Scientist: The target is the RNA polymerase sigma factor 70 region 4 type 2 domain-containing protein from Bacillota, and the binder is a 63-residue minibinder.
Target sequence: MDEKVVEASYLAYAQPLFLYALSLTKDEQKAEQLVSDAYYKLLCQAQAPAQIKFWLLRVVKTSFIDHYRRQKYRQTINLAQQQATFTPSFEVAILQKERNRRLYFAILSLKYPYNELILLFYFADCSTAELAQYFQLSINQVRVYLHRARKQLREVLADEN
Starting binder sequence: MNKAEKILEKFKSGKLTRSEMQEAILELFFIFSSPEISEEEFEKQDRQIHELKDKKHEYLDKQ

Predicted starting complex, target first:
């Protein structure tokens, strides 16, 4: 793949792709590895995928399932050292604002598929049509699910007050 | 003019960058997710957010 195409894709999608990866791993270092791996695989493509953003999202999800979901065999590290003080090690500009962090973590508290749908809609810049294609749903189903996700999120944000 | 109305006005101006449009959408989402908003207002604003997202994609596609 032309390195300039990969670089442009990185500038456009790396931040939302990282936020998606982080929602899966709940671990910054693993999320960074998933994003890096996805862009390495993109660089290795002979031709640019028709929809680079969706291709990257798919690669991140597939790599997460294949690599990190099986981590239950690796319980040699003290769990106290894995305490979730969410402070990104690299600067994620959109999460620097407390409002956006509150929204992000409230979204993570929702159950599948609501957490992924609303995350991709608000943080990964996905349209309803794009979500319909990604999840193999009709546009109306996506709108219903997004409405339900927003109602659940409203309740979560109210409880935090 | 309240904060949500000011944000909508900025969006309609067509002068926002891609990053500014993203921030505006998140700010509206947070405001309209507040427990102080009535159910009727929530339903109205839910439709407005979808319309703004569609306009953002159309605007970016024309550039």
């Amino acid at each position: 793949m032309d390195e300039k195409v990969v670089e442009a894709s990185y500038l456009a999608y790396a931040q939302p792709l990282f936020l998606y990866a982080l929602s899966l791993t709940k671990d910054e270092q693993k999320a960074e590895q998933l994003v890096s791996d996805a862009y390495y695989k993109l660089l290795c493509q002979a031709q640019a995928p028709a929809q680079i953003k969706f291709w990257l999202l798919r690669v991140v999800k597939t790599s997460f399932i294949d690599h990190y979901r099986r981590q239950k065999y690796r319980q040699t590290i003290n769990l106290a050292q894995q305490q979730a003080t969410f402070t990104p090690s690299f600067e994620v500009a959109i999460l620097q604002k407390e409002r956006n962090r509150r929204l992000y973590f409230a979204i993570l508290s929702l159950k599948y598929p609501y957490n992924e749908l609303i995350l991709l809609f608000y943080f990964a810049d996905c349209s309803t049509a794009e979500l319909a294609q990604y999840f193999q749903l009709s546009i109306n189903q996506v709108r219903v699910y997004l409405h339900r996700a927003r109602k659940q999120l409203r309740e979560v944000l109210a409880d935090e007050n | 003019m309240n904060k949500a109305e000011k944000i909508l006005e900025k969006f309609k101006s067509g002068k926002l960058t891609r990053s500014e449009m993203q921030e505006a959408i998140l700010e509206l989402f947070f405001i309209f997710s507040s427990p102080e908003i009535s159910e009727e207002e929530f339903e109205k604003q839910d439709r407005q957010i979808h319309e703004l997202k569609d306009k953002k994609h159309e605007y970016l596609d024309k550039q």
Every verdict on binding here comes from a computed score for the interface, not from an experiment, and the structures are modelled too.

Scientist: The first mutant has two substitutions: tyrosine in place of Phe30, in the binder's second helix, and aspartate in place of Pro35, in the loop after it. How does it compare with the parent sequence?

Colleague: Predicted affinity is essentially unchanged, so the parent sequence stays as it is. Tyr30 packs on the target's Arg99 and Leu103, just as Phe30 does. Pro35 packs on the target's Ala158, while Asp35 makes only marginal contact with Arg154. The likely reason for the small effect is that tyrosine keeps the aromatic ring.

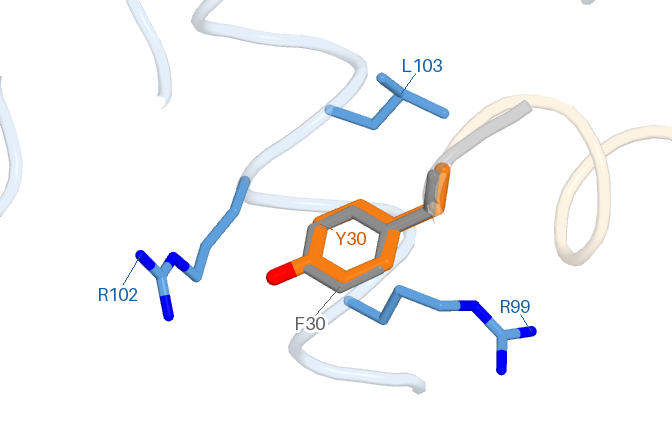
Tyrosine in place of Phe30, with the old side chain in gray, the new one in orange and the target's Arg99, Arg102 and Leu103 in blue. These views use one predicted model apiece and draw its polar contacts as dashes; only those that persist from model to model count as bonds in the text.

Scientist: Next, methionine in place of Gln22, in the second helix, together with glycine in place of Ser34, in the loop. What happens?

Colleague: This mutant is predicted to bind about as well as the parent sequence, which is kept. Gln22 packs on the target's Ile94 and its side chain hydrogen-bonds to the backbone of Tyr122. Met22 gives up that bond but packs on both Ile94 and Phe123, so greasy contact may make up for the lost polar one. At position 34 the hydrogen bond to Arg154 comes from the binder's backbone, and it survives the change to glycine.

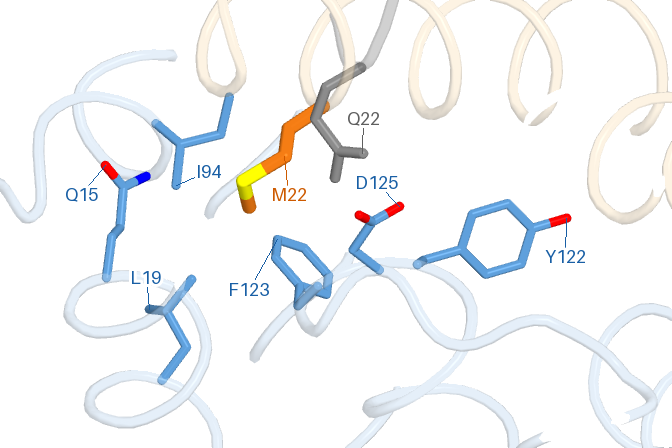
Methionine in place of Gln22, near the target's Ile94, Tyr122, Phe123 and Asp125.

Scientist: What about a single substitution in the third helix, lysine in place of Phe42?

Colleague: It is expected to be a weaker binder, and the parent sequence stands. Phe42 lies against the target's Arg150, Lys151 and Arg154. The mutant isn't placed reliably on the target, so there are no new contacts to read. A plausible reason is charge: lysine brings a positive group to a patch that is already strongly positive.

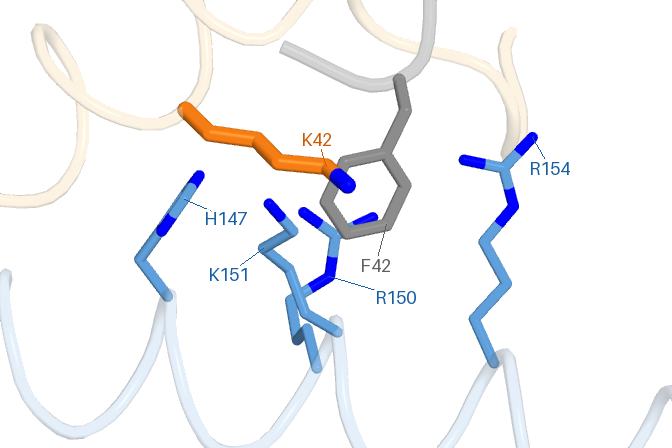
Lysine in place of Phe42, laid onto the earlier design's pose, with the target's His147, Arg150, Lys151 and Arg154.

Scientist: And arginine in place of Ser38, in the loop, combined with glutamine in place of Asp46, in the third helix?

Colleague: The pair is computed to be unfavorable, so neither substitution is carried forward. Ser38 has only slight contact with the target's Arg154. Asp46 does more, packing on His147 and Arg150 and forming a salt bridge with Arg150. Glutamine has no charge to keep that bridge, which may contribute, but the mutant has no dependable modelled pose and the two effects can't be separated.

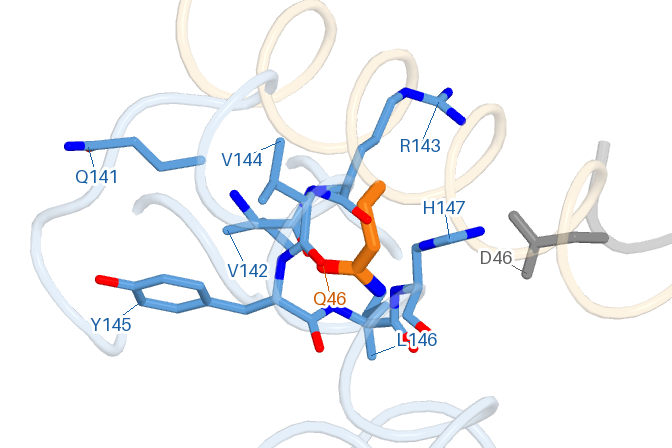
Glutamine in place of Asp46, laid onto the earlier design's pose, with nearby target residues including Arg143, Leu146 and His147.

Scientist: Near the end of the third helix, how does arginine in place of Lys56 do?

Colleague: No real change in predicted affinity, and the parent sequence is retained. Lys56 forms a salt bridge with the target's Asp125. Arg56 has no lasting contact in the model, though the neighboring His57 gains a hydrogen bond to Asp125. Arginine is still positively charged, which perhaps is enough near an acidic residue.

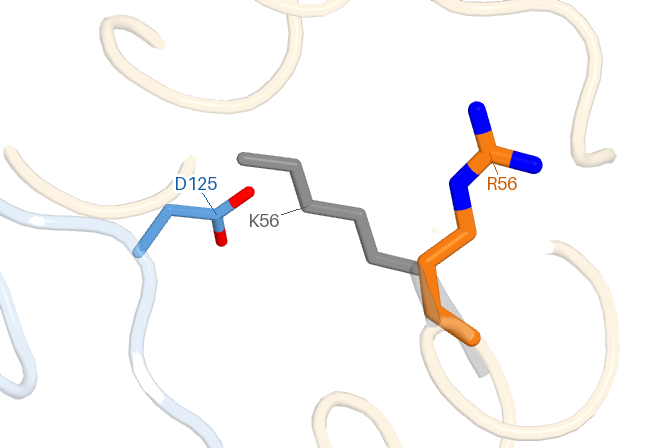
Arginine in place of Lys56, with the target's Asp125.

Scientist: Now aspartate in place of His50, in the middle of the third helix?

Colleague: Predicted affinity increases, and this mutant becomes the new parent sequence. His50 hydrogen-bonds to the target's Arg143 and packs on Arg143 and Leu146. Asp50 instead packs on Thr128 and forms a salt bridge with Arg150. The probable benefit is a negative charge facing a positive part of the target.

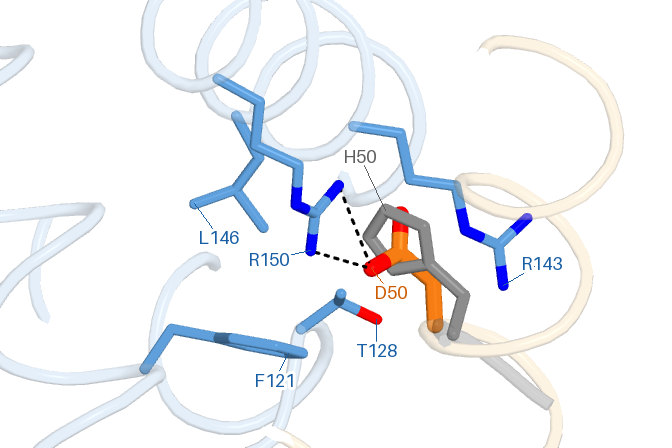
Aspartate in place of His50, with the target's Phe121, Thr128, Arg143, Leu146 and Arg150.

Scientist: With Asp50 in place, what do aspartate for Pro35 and serine for Asp46 do together?

Colleague: The mutant is predicted to bind neither better nor worse, so the parent sequence with Asp50 is kept. Pro35 hardly meets the target in this parent, and Asp35 has no stable contact. Asp46 hydrogen-bonds to His147 and bridges to Arg150, whereas Ser46 only grazes Arg150. Losing that much without a penalty is surprising, and the contacts don't clearly explain it.

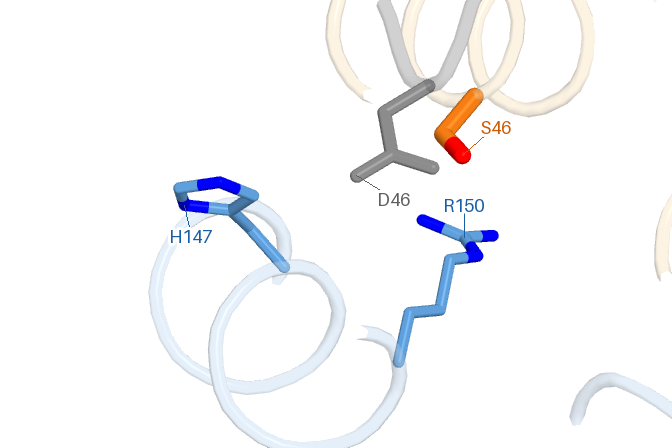
Serine in place of Asp46, with the target's His147 and Arg150.

Scientist: What if leucine takes the place of both Phe42 and Asp54, in the third helix?

Colleague: This mutant is expected to be a much weaker binder, and the parent sequence remains. Phe42 packs on the target's His147, Arg150, Lys151 and Arg154. Asp54 forms a salt bridge with Arg143, and its side chain hydrogen-bonds to Thr128 and to the backbone of Thr128 and Ala129. Leucine can make neither kind of polar contact, a likely part of the loss. With no trustworthy pose for the mutant, the shares of the two positions stay unknown.

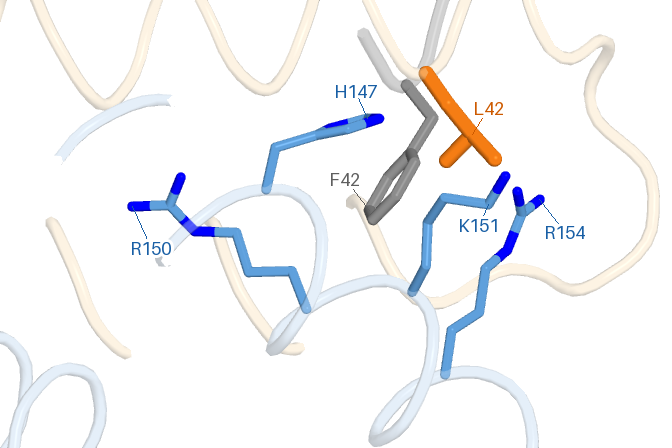
Leucine in place of Phe42, laid onto the earlier design's pose, with the target's His147, Arg150, Lys151 and Arg154.

Scientist: Then threonine in place of Ser38, in the loop, with proline in place of Glu43, early in the third helix?

Colleague: Predicted affinity decreases, and the parent sequence is unchanged. Ser38 makes little contact, and Thr38 none that lasts. Glu43 packs on the target's His147, a contact Pro43 loses. Elsewhere, the binder's Glu39 loses its salt bridge with Lys151. Proline fits poorly inside helices, so it may disturb this one, although the threonine came with it.

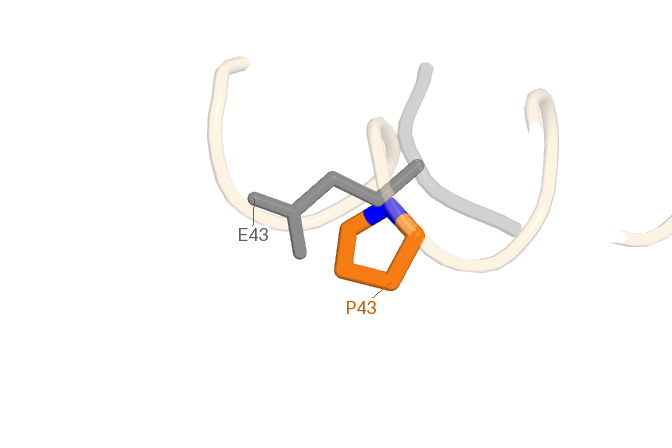
Proline in place of Glu43, with the old binder laid onto the new pose and no target residue close enough to be drawn.

Scientist: Back at position 50, how does serine in place of Asp50 compare?

Colleague: It is predicted to bind worse, so Asp50 stays. Asp50 packs on the target's Thr128 and forms a salt bridge with Arg150. Ser50 only brushes Phe121 and Thr128. The second helix does gain contacts, with Glu23 reaching Lys97 and Arg99, yet they don't make up the difference. Losing the negative charge is the likeliest cause.

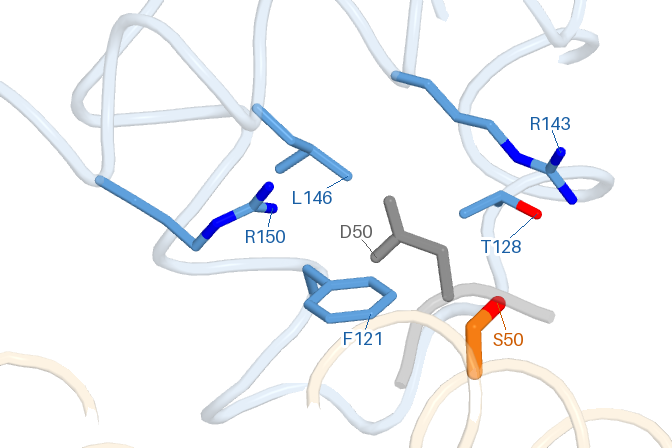
Serine in place of Asp50, with the target's Phe121, Thr128, Arg143, Leu146 and Arg150.

Scientist: What about glutamine in place of Leu26, in the second helix, and tyrosine in place of Lys53, in the third?

Colleague: The combination is computed to be highly unfavorable and is dropped. Leu26 packs on the target's Ile94 and Tyr122. Lys53 hydrogen-bonds through its side chain to the backbone of Phe121 and Cys126, and packs on Asp125 and Ser127 as well. Putting a polar side chain against a greasy patch probably hurts, but the mutant lacks a reliable pose, and position 53 could matter just as much.

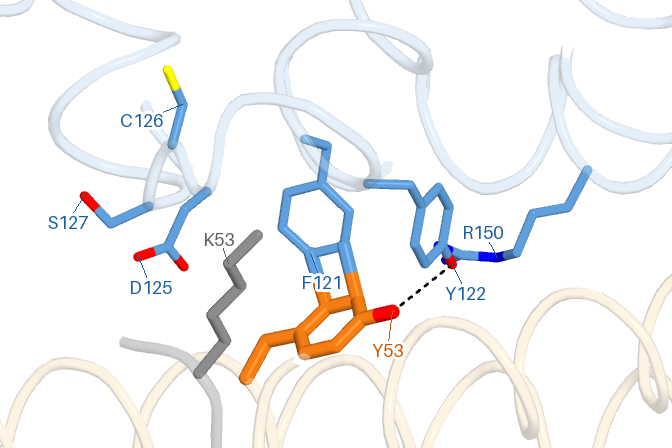
Tyrosine in place of Lys53, with target residues including Phe121, Asp125, Cys126 and Ser127.

Scientist: Consider two neighbors in the second helix: glycine in place of Phe29 and tyrosine in place of Phe30.

Colleague: Together they are expected to give a much stronger binder, and both enter the parent sequence. Phe29 packs on the target's Leu103, Tyr122, Arg150, Leu153 and Leu157, while Gly29 keeps only a slight touch on Tyr122. Tyr30 packs on Arg99, Arg102 and Leu157 and hydrogen-bonds to Arg102. That polar contact, which Phe30 can't make, may help. Still, the same tyrosine changed little in the starting design alongside Asp35, and nothing tests Gly29 alone, so the credit belongs to the pair.

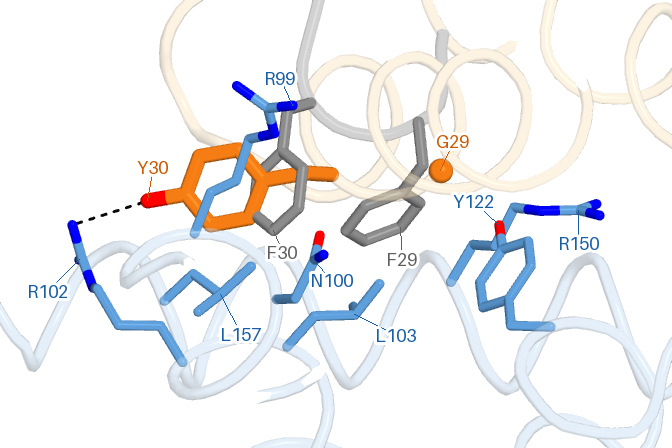
Tyrosine in place of Phe30 and glycine in place of Phe29, with target residues including Arg99, Arg102, Tyr122 and Leu157.

Scientist: In this new parent sequence, what does glutamine in place of Lys56 do?

Colleague: The mutant is predicted to bind worse, and Lys56 is kept. Lys56 forms a salt bridge with the target's Asp125, and Gln56 has no steady contact. Arg18 picks up a salt bridge with Asp125, but that doesn't rescue the mutant. Glutamine is neutral, so the missing positive charge is a reasonable explanation, in line with arginine being tolerated here earlier.

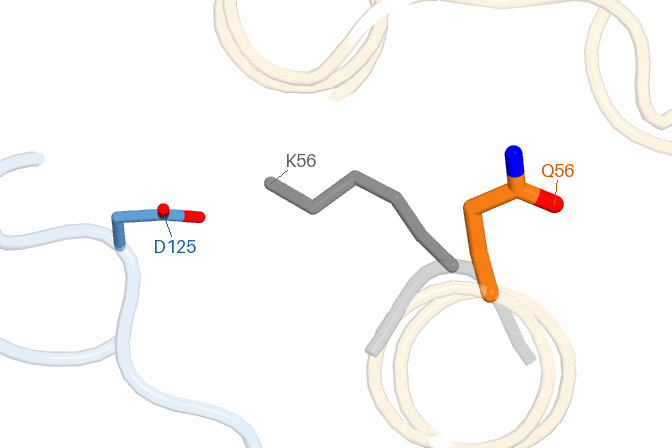
Glutamine in place of Lys56, with the target's Asp125.

Scientist: And serine in place of Asp46, this time alone?

Colleague: Predicted affinity decreases sharply, so Asp46 remains. Asp46 hydrogen-bonds to the target's His147 and forms a salt bridge with Arg150; Ser46 merely packs on Arg150. The binder's Arg47 and His57 also lose contacts. Loss of the negative charge probably matters, though the contacts don't show why the same serine cost nothing in the earlier parent, where it came with Asp35.

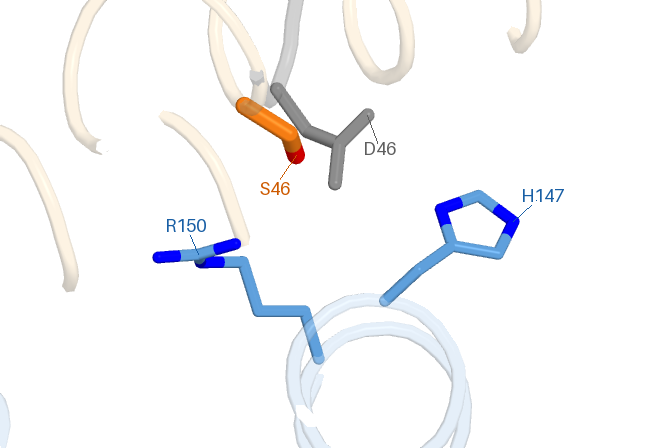
Serine in place of Asp46 in the newer parent, with the target's His147 and Arg150.

Scientist: Does the picture change when serine in place of Asp46 is joined by asparagine in place of Gln22?

Colleague: This one is also expected to be a weaker binder than the parent sequence, which stays. Gln22 packs on the target's Ile94, while Asn22 packs on Asp125. Ser46 again loses the salt bridge with Arg150 and the hydrogen bond to His147, the more likely source of the trouble. What Asn22 does by itself is untested.

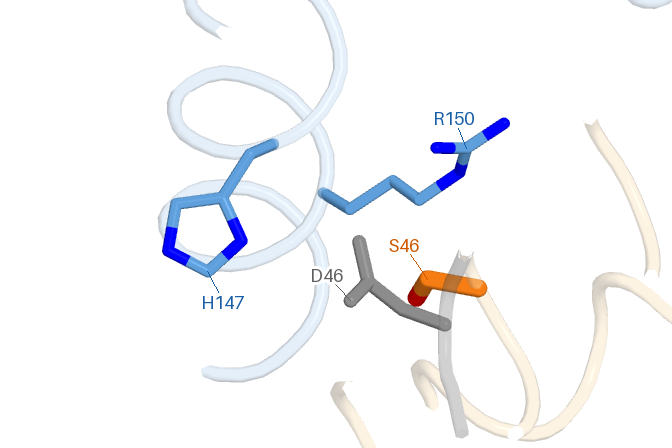
Serine in place of Asp46, from the mutant that also has asparagine in place of Gln22, with the target's His147 and Arg150.

Scientist: Last, leucine in place of Glu23, in the second helix?

Colleague: It is computed to be unfavorable, and Glu23 is retained. Glu23 forms a salt bridge with the target's Lys97 and hydrogen-bonds to Asn100. Leu23 packs on Ile94 instead. That greasy contact presumably doesn't repay the lost charge and polar pairing.

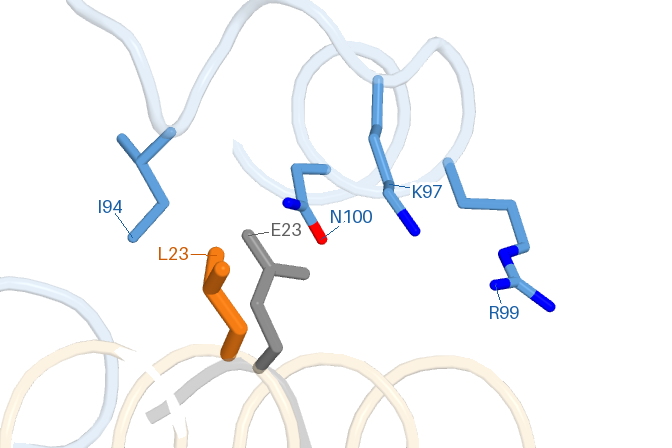
Leucine in place of Glu23, with the target's Ile94, Lys97, Arg99 and Asn100.

Scientist: So which design is the overall best?

Colleague: The one with aspartate in place of His50, glycine in place of Phe29 and tyrosine in place of Phe30. It is predicted to bind far better than the starting design.
Final binder sequence: MNKAEKILEKFKSGKLTRSEMQEAILELGYIFSSPEISEEEFEKQDRQIDELKDKKHEYLDKQ

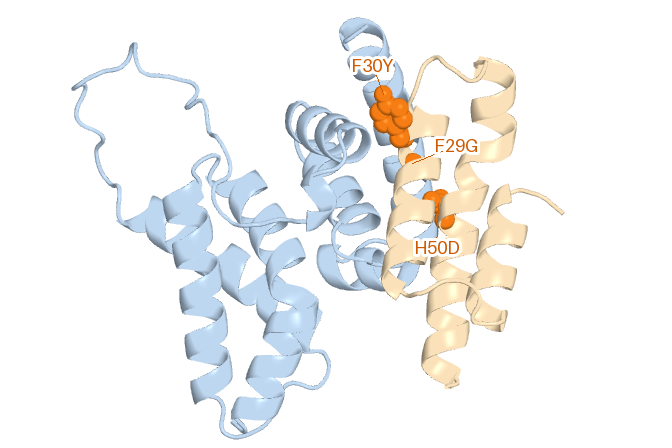
The whole final complex, with the target in pale blue, the binder in pale orange and the side chains that differ from the start as orange spheres.

Scientist: What does this target want from a binder?

Colleague: Above all, the predictions favor negative charge on the third helix, facing the target's Arg143, His147 and Arg150. Aspartate at 50 has the clearest support, beating both histidine and serine. Aspartate at 46 is favored in the final design, though its value depends on the surrounding sequence. Asp54 looks useful from its contacts, but was only tested together with Phe42.

Near the target's Asp125, a positive side chain is favored at 56. Lys53 probably helps there too, though its only test was shared with Leu26.

An aromatic residue suits position 42, where lysine is unfavorable and leucine failed alongside a second change. On the second helix, Glu23 is favored for Lys97 and Asn100, and Leu26 offers a greasy face to Ile94, Tyr122 and Phe123. Tyr30 with Gly29 is favored as a pair.

Positions 22, 34 and 35 look more forgiving, at least for the methionine, glycine and aspartate tried there. The things to avoid are added positive charge by the target's arginines, neutral replacements for the key charged residues and, more tentatively, proline within the third helix.